# Swapping residues in a minibinder against an NAD(P)-binding domain protein

The target was an NAD(P)-binding domain-containing protein from Oceanospirillaceae. Its site combined loops bearing polar groups with largely hydrophobic helices.

Target sequence: MVEKSAVIFGATGLTGGHLFNELLASTHYQRVYAFTRRPLDVESDRLTVIEKPLEKVSSEDIKTLPEGVDVFICLGTTISKAGSKDAFKKIDYFLPMKLVNLLSSKAEHFLLISSLGADANAGSFYLSVKGQLEDDLKVLDINRLTIFRPSLLKGDRSEKRLMEGISLKLSALINPVFSLKLLHKYRPTDSKDLAKAMYKVATEQVGLSSARTNVISSDMITRLLNP

Starting binder, 85 residues in three helices: DEDIIELLEAIAKILMDYYDFDDDDDDDDDDDDPKWKKKGDKDSEFAENIEQIQKTLKKAKENNSEPVVDELVGLIMHFIQELAQ

The predicted pose of the binder on its target:
């Protein structure tokens, strides 16, 4: 029997928090390694917490990890929250690139949260950074990469109110058929569903082709949970 | 197809109106321009987002292939996330 371990970055974030709970409840993973900037208010014989700024993660931290881990990268911010485009790129591009390079010798499978519309050629700085990360990770010498491209993530109270206001104004203008089309592919993604889909893909290998890199679209996230 | 482009255009207009509502607490702006064009890094980021949404909307009206529609939806979602800060 091969002992399987999980590594998570971003365990305190929206999706990462839900995924962290899935990992702690898992019968698939015998150990969970959480890299975090802040203390976690959870104790488990299966949990190892590496508490430090993520930019300070080094090869010494990686040496103690078992071979063949699944690595969940649940990192991301907004440009406003980061404070600048440069700060955003440090968090959403350079940090994930560093972490994947550091863990490449230990990881069997990297699972990354990207975004619907990620494209290195996008005119948008935000989408181009997401796309550049995807493209640069694809060419690394790593065993397997799965990229999740969620739609708008639900769980932020402010985003919910804004979407409700938009729906109200649209209800006066729209054909119900238009609303159904948007609900299929482009509807907001529940962050718990994204976490469950990431866990299911990692543990059950569903939704994957034989290719080393797979992209899970926003509608596939939902379909994986409701086959 | 064209129906989803019309829906996305309507959403974008609502979002731009939501952002550009005239709570004019600080009247140091040029009256000809919307407020988002005149303020610091945060307003400059919103101005860039609006400009990219408008450009991509125009592109989508000419070519509504799935990648272009995905880009437009991604831009709108990002703008919503920035507004919610």
């Amino acid at each position: 029997m091969v002992e399987k371990s999980a590594v998570i970055f971003g365990a305190t974030g929206l999706t990462g928090g839900h995924l962290f709970n899935e990992l702690l409840a898992s019968t698939h993973y015998q150990r969970v390694y959480a890299f975090t900037r802040r203390p976690l208010d959870v104790e488990s014989d299966r949990l190892t917490v590496i508490e430090k700024p993520l930019e300070k993660v080094s090869s010494e931290d990686i040496k103690t990890l078992p071979e063949g881990v699944d690595v969940f990268i649940c990192l991301g911010t907004t440009i406003s929250k980061a404070g600048s485009k440069d700060a955003f790129k440090k968090i959403d591009y350079f940090l994930p690139m560093k972490l994947v390079n550091l863990l490449s010798s230990k990881a069997e499978h990297f699972l990354l949260i990207s975004s619907l519309g990620a494209d290195a050629n996008a005119g948008s700085f935000y989408l181009s950074v997401k796309g550049q990360l995807e493209d640069d990770l694809k060419v690394l010498d790593i065993n397997r990469l799965t990229i999740f491209r969620p739609s708008l993530l639900k769980g932020d109270r402010s985003e919910k109110r804004l979407m409700e206001g938009i729906s109200l104004k649209l209800s006066a203008l729209i054909n119900p058929v238009f609303s159904l089309k948007l609900l299929h592919k482009y509807r907001p993604t529940d962050s718990k569903d994204l976490a469950k889909a990431m866990y299911k893909v990692a543990t059950e290998q569903v939704g994957l082709s034989s290719a080393r890199t797979n992209v899970i679209s926003s509608d596939m996230i939902t379909r994986l949970l409701n086959p | 197809d064209e129906d989803i482009i019309e829906l996305l255009e309507a959403i974008a207009k609502i979002l731009m109106d939501y952002y550009d509502f005239d709570d004019d607490d600080d009247d140091d702006d040029d009256d000809d321009d919307p407020k988002w064009k005149k303020k610091g890094d945060k307003d400059s980021e919103f101005a860039e987002n609006i400009e990219q949404i408008q450009k991509t909307l125009k592109k989508a009206k000419e070519n509504n292939s799935e990648p272009v529609v995905d880009e437009l939806v991604g831009l709108i979602m990002h703008f919503i996330q920035e507004l919610a800060q």

All structures and binding effects here came from computation rather than experiment. Each mutant was built on and compared with the template, the best design up to that point.

## Glutamate 66 to aspartate, isoleucine 80 to lysine, glutamate 82 to arginine

Binder Glu66 formed a salt bridge with target Lys185, Ile80 touched target Leu152 and Leu162, and Glu82 hydrogen-bonded to the target's Ile79–Ser80 loop. The calculation strongly disfavored this mutant. No reliable pose emerged, perhaps because positive charges replaced both a hydrophobic contact and a hydrogen-bond acceptor.

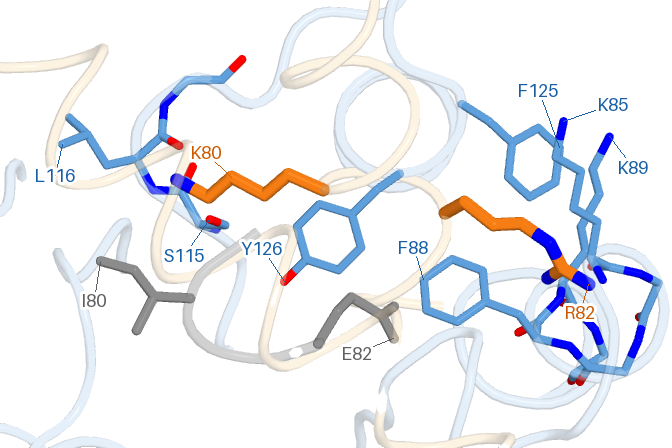
Arg82 and Lys80 (orange, old side chains gray) overlaid on the template's pose, with target residues including Lys85, Leu116 and Tyr126 in blue. Each close-up shows one of several predicted models, with close polar atoms joined by dashes; only those that persist from model to model count as bonds in the text.

## Tyrosine 18 to glutamine, glutamate 48 to aspartate, glycine 74 to asparagine

Tyr18 rested on target Leu162, Glu48 paired with target Lys85, and Gly74 grazed target Leu116 and Leu127. The result was far inferior by the score and could not be placed confidently. Asn74 may have lacked room, though it was never tested alone.

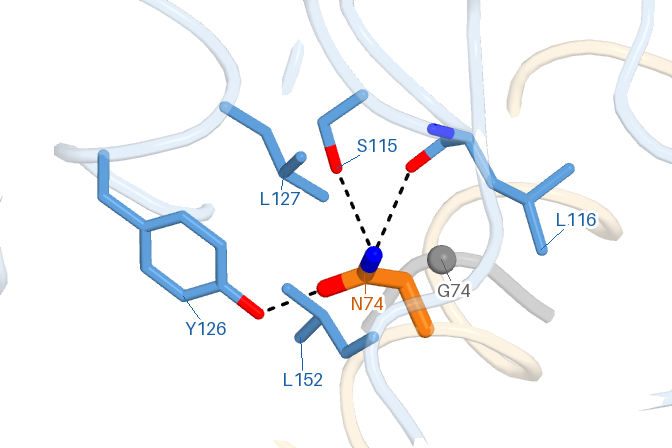
Glycine 74 to asparagine, near target Leu116, Tyr126 and Leu127.

## Aspartate 1 to asparagine, tyrosine 18 to phenylalanine, glutamate 82 to alanine

Asp1 had no stable contact, Tyr18 met target Leu162, and Glu82 held the target's Ile79–Ser80 loop. This combination was heavily disfavored, with no dependable pose. Losing Glu82's hydrogen bonds was one plausible cause.

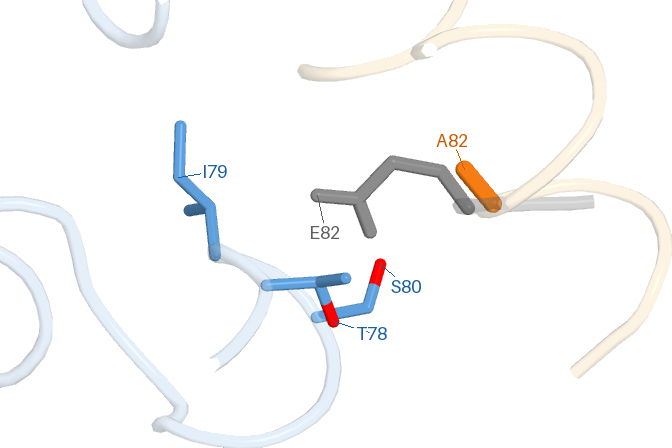
Glutamate 82 to alanine, beside target Thr78, Ile79 and Ser80.

## Glutamate 48 to lysine

Glu48 made a salt bridge to target Lys85. Reversing its charge was inferior by the score. Lys48 sat near that same lysine, so repulsion probably replaced attraction.

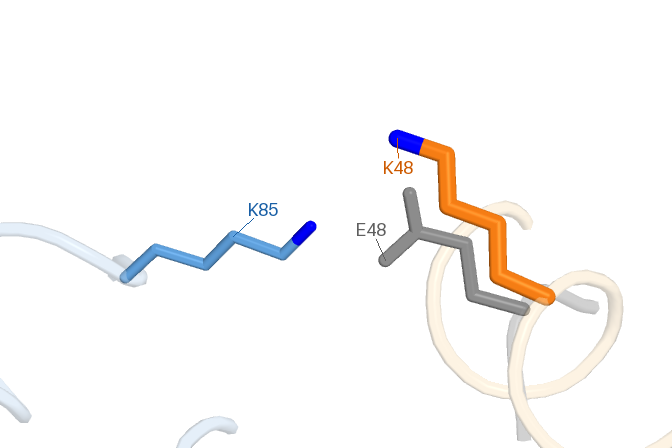
Glutamate 48 to lysine, with target Lys85.

## Isoleucine 14 to tyrosine

Ile14, in the first helix, lay against target Ile166, Lys169 and Leu170. The score was essentially unchanged, and the template stayed. Tyr14 met target Gly165 and Ile166, apparently trading one set of contacts for a comparable one.

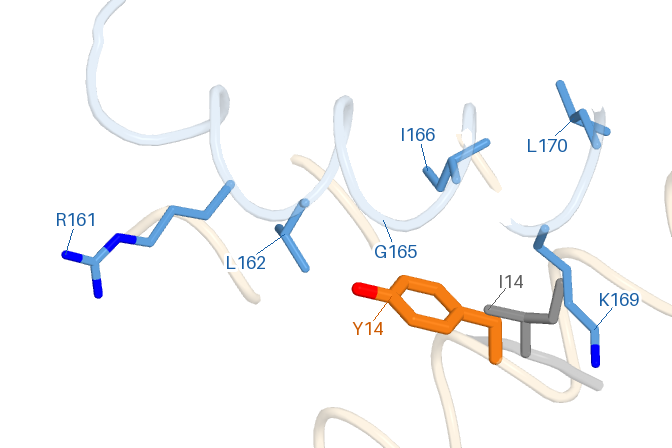
Isoleucine 14 to tyrosine, near target Gly165, Ile166, Lys169 and Leu170.

## Isoleucine 14 to glutamine, aspartate 41 to phenylalanine, valine 69 to leucine

Ile14 touched target Ile166, Lys169 and Leu170, Asp41 had no consistent partner, and Val69 met target Tyr186. The calculation favored this mutant, which became the template. Gln14 contacted target Leu170 and Leu173, Leu69 kept Tyr186, and Phe41 reached target Ile79, Gly83 and Ser84. Covering that loop with a ring may have helped, but no swap was isolated.

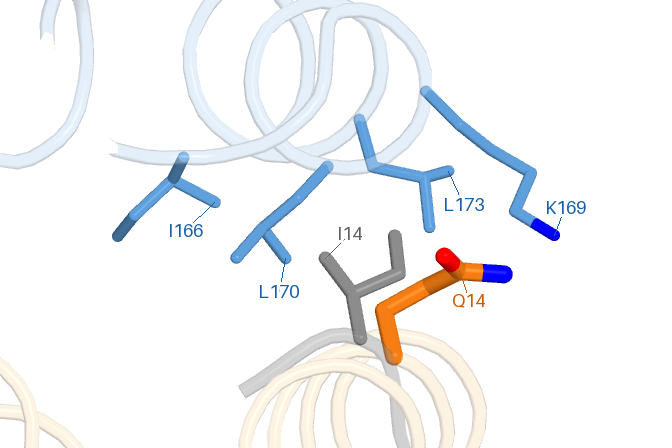
Isoleucine 14 to glutamine, near target Ile166, Lys169, Leu170 and Leu173.

## Isoleucine 11 to alanine, glutamate 48 to aspartate, glutamate 82 to aspartate

Ile11 now lacked a steady contact, Glu48 paired with target Lys85, and Glu82 bonded to target Ile79 and Ser80. The mutant was inferior by the score. Asp48 kept its salt bridge, while Asp82 bonded to target Thr78 and Ser80, and the binder shifted. The shorter acid may have fitted this loop less well.

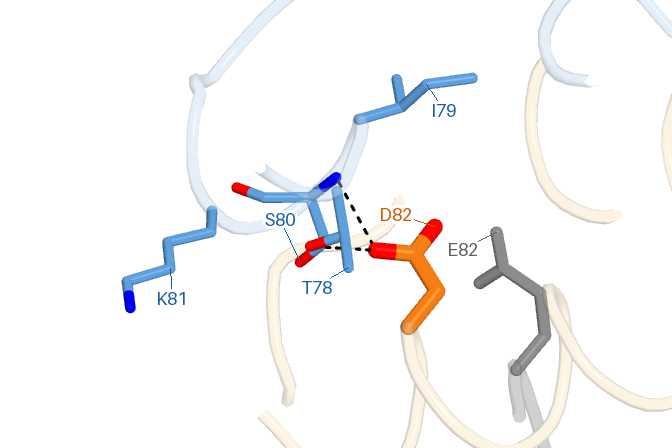
Glutamate 82 to aspartate, beside target Thr78 through Lys81.

## Valine 73 to phenylalanine

Val73, in the third helix, nestled against target Leu116 and Tyr186. The swap was disfavored. Phe73 kept both partners, but binder Ile4 and Leu69 lost Tyr186, suggesting that the ring crowded its neighbors.

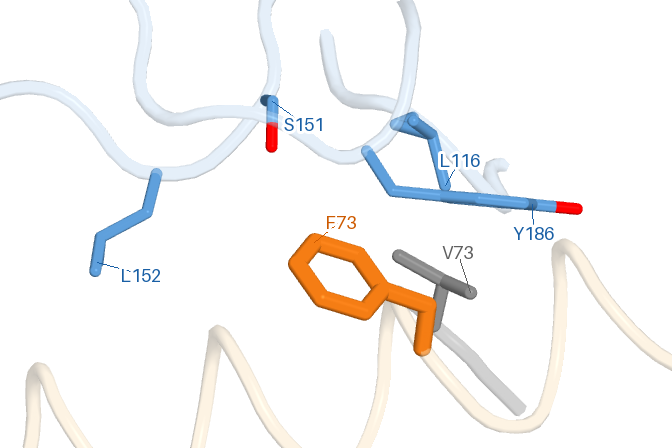
Valine 73 to phenylalanine, near target Leu116 and Tyr186.

## Glutamate 71 to leucine

Glu71 touched target Ala122 and had hydrogen-bonded to the Gly123 backbone in the starting model. Leucine was far inferior by the score and left the pose uncertain. This loop probably suited a polar partner.

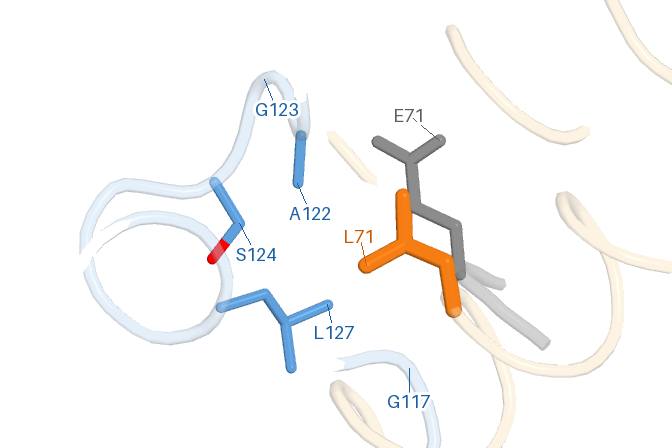
Glutamate 71 to leucine, overlaid on the template's pose near target Ala122, Gly123 and Ser124.

## Glutamate 82 to tyrosine

Glu82 accepted hydrogen bonds from target Ser80's side chain and the Ile79 and Ser80 backbone. The calculation strongly disfavored tyrosine, finding no trustworthy pose. This single swap supported the inference that the loop needed a carboxylate with glutamate's reach.

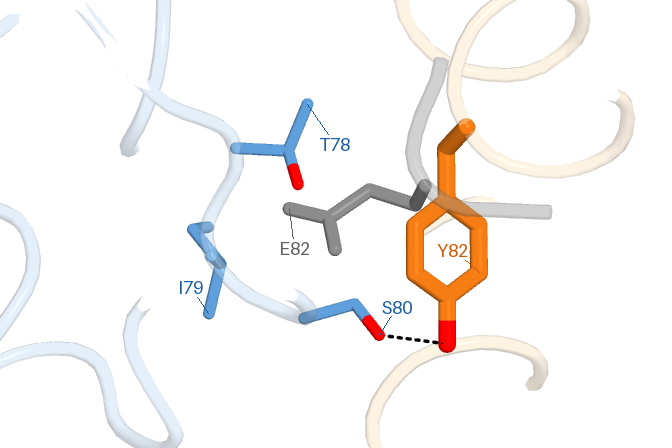
Glutamate 82 to tyrosine, beside target Thr78, Ile79 and Ser80.

## Glutamine 85 to leucine

The terminal Gln85 lay against target Thr78 and Lys81. By the score, leucine was inferior. It touched target Ser80 and Lys81 but left Thr78, and these polar surroundings likely suited an amide better.

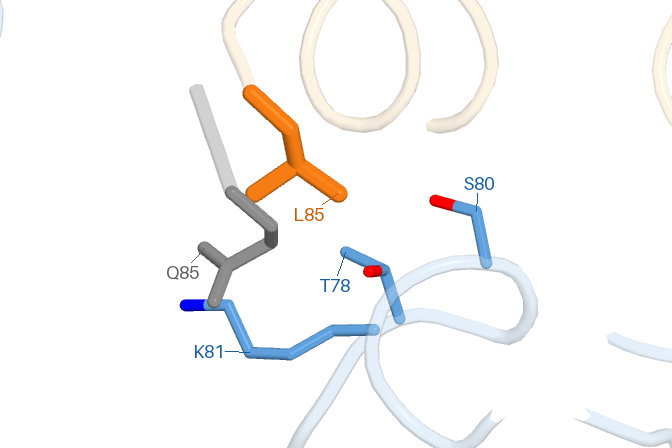
Glutamine 85 to leucine, near target Thr78, Ser80 and Lys81.

## Isoleucine 11 to leucine

Ile11 had no persistent target contact. Leucine was superior by the score and was carried forward. It only brushed target Leu173, and several contacts disappeared elsewhere, so the contacts did not explain the gain.

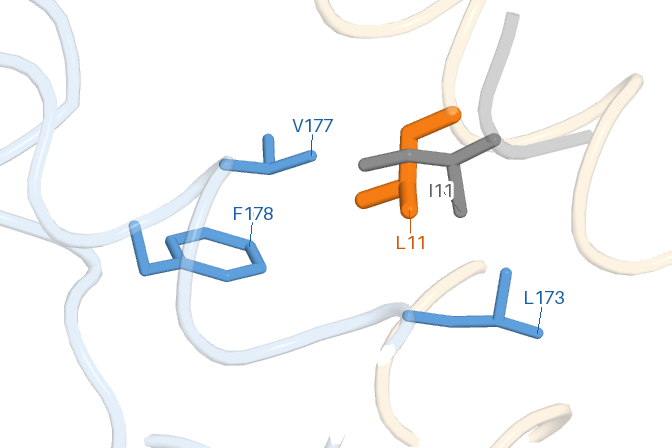
Isoleucine 11 to leucine, near target Leu173, Val177 and Phe178.

## Glutamate 45 to arginine, leucine 69 to tryptophan, glutamine 81 to tryptophan

Glu45 met target Ile79, Leu69 skimmed target Tyr186, and Gln81 touched target Thr78 and Leu152. This set was strongly disfavored. Arg45 bonded to target Ser80, Trp69 reached target Ile174, Phe178 and Leu182, and Trp81 reached target Leu14, Leu153 and Lys154. The binder moved, so the added bulk may have disrupted the overall fit.

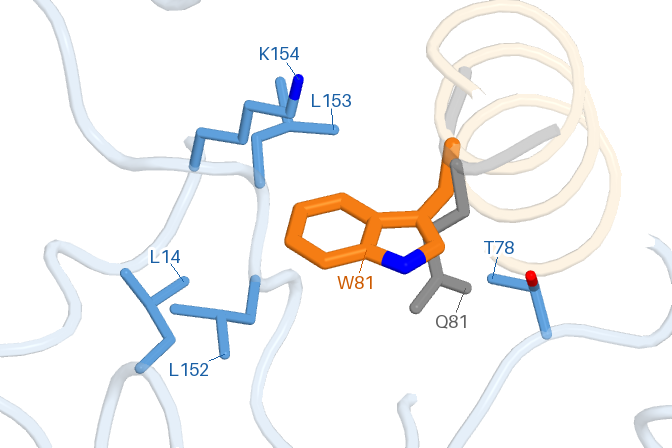
Glutamine 81 to tryptophan, with the old binder overlaid on the new pose near target Leu14, Thr78 and Leu152 through Lys154.

## Glutamine 52 to aspartate

Gln52, in the second helix, touched target Gly123 and Ser124. Aspartate was favored, giving a new template. Asp52 kept only Ser124, binder Gln85 regained target Lys81, and binder Asp70 lost its salt bridge to target Lys185. These changes offered no clear explanation.

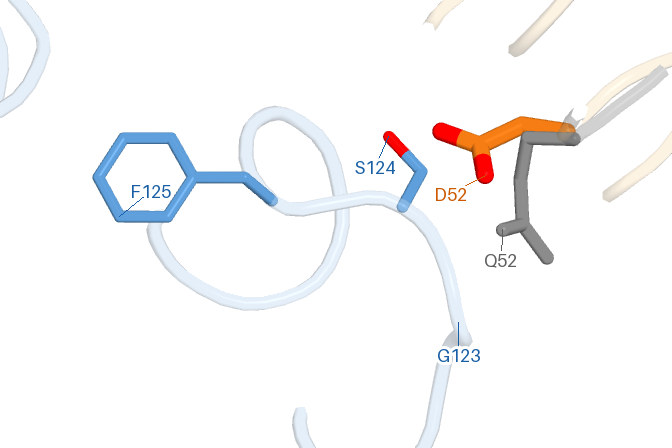
Glutamine 52 to aspartate, beside target Gly123, Ser124 and Phe125.

## Proline 67 to arginine, valine 73 to phenylalanine, methionine 77 to histidine

Pro67 had no regular partner, Val73 met target Leu116 and Tyr186, and Met77 lay on target Leu152 and Phe178. The mutant was far inferior by the score. Arg67 paired with target Asp119 and His77 bonded to the target's Leu152 backbone, but the pose shifted and positions 73 and 77 lost Leu116 and Phe178, respectively. The polar gains probably could not repay the lost packing.

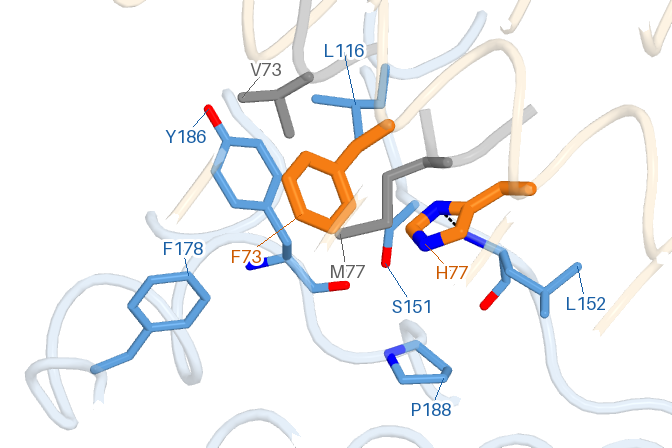
Methionine 77 to histidine and valine 73 to phenylalanine, near target Leu116, Leu152, Phe178 and Tyr186.

## Valine 73 to phenylalanine, leucine 75 to glycine, glutamine 81 to aspartate

Val73 touched target Leu116 and Tyr186, Leu75 covered target Ser124 and Leu127, and Gln81 met target Thr78 and Leu152. The calculation disfavored this trio by a wide margin. Phe73 kept its partners, but Gly75 and Asp81 hardly reached the target. Glycine may also have weakened the helix.

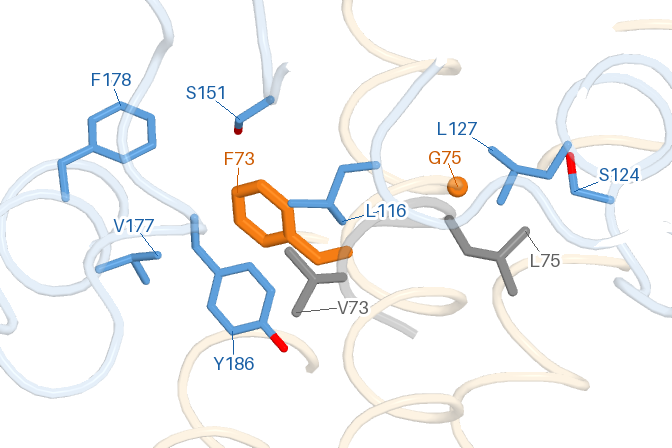
Valine 73 to phenylalanine and leucine 75 to glycine, near target Leu116, Ser124, Leu127 and Tyr186.

## Isoleucine 4 to leucine, tyrosine 18 to glutamate, aspartate 52 to asparagine

Ile4 touched target Leu182 and Leu183, Tyr18 now spanned target Lys169, Leu170 and Leu173, and Asp52 met target Ser124. By the score, this mutant was far inferior. Leu4 traded Leu182 for target Tyr186, Glu18 kept only Leu170, and Asn52 made just glancing contact. Putting a charge against leucine may have contributed.

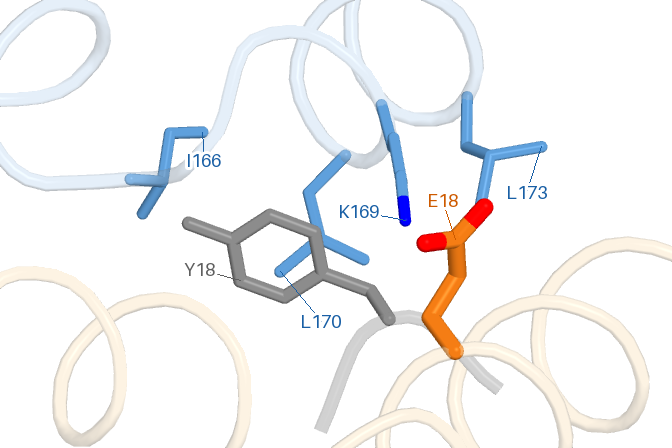
Tyrosine 18 to glutamate, near target Ile166, Lys169, Leu170 and Leu173.

## The final design and what the target wants

The best design carried Leu11, Gln14, Phe41, Asp52 and Leu69. It was far superior to the start by the score, with a confidently predicted interface.

Final sequence: DEDIIELLEALAKQLMDYYDFDDDDDDDDDDDDPKWKKKGFKDSEFAENIEDIQKTLKKAKENNSEPVLDELVGLIMHFIQELAQ

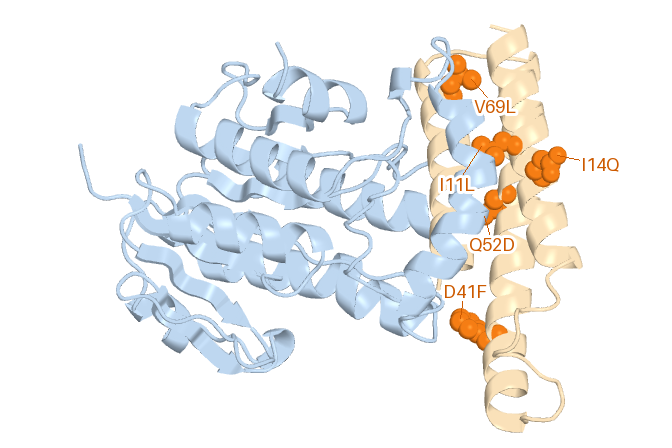
The final complex, with the target pale blue, the binder pale orange and changed side chains as orange spheres.

The predictions favored acids at binder positions facing the target's loops: Glu82 at Ile79 and Ser80, Glu71 at Ala122, Glu48 at Lys85 and Asp52 at Ser124. Gln85 suited the polar surface around target Thr78 and Lys81.

The modelled hydrophobic contacts relied on medium-sized side chains. Binder Val73, Leu75, Met77 and Ile80 covered target Leu116, Leu127, Leu152 and Tyr186, while binder Ile4, Leu7, Leu8 and Leu11 lined the target from Ile174 to Leu183. Binder rings sat at Tyr18, against target Leu170, and Phe41, against target Ile79, though neither was tested alone.

The calculations argued against replacing Glu82, putting leucine at 71 or 85, lysine at 48 or phenylalanine at 73, and adding bulk at the expense of the existing pose.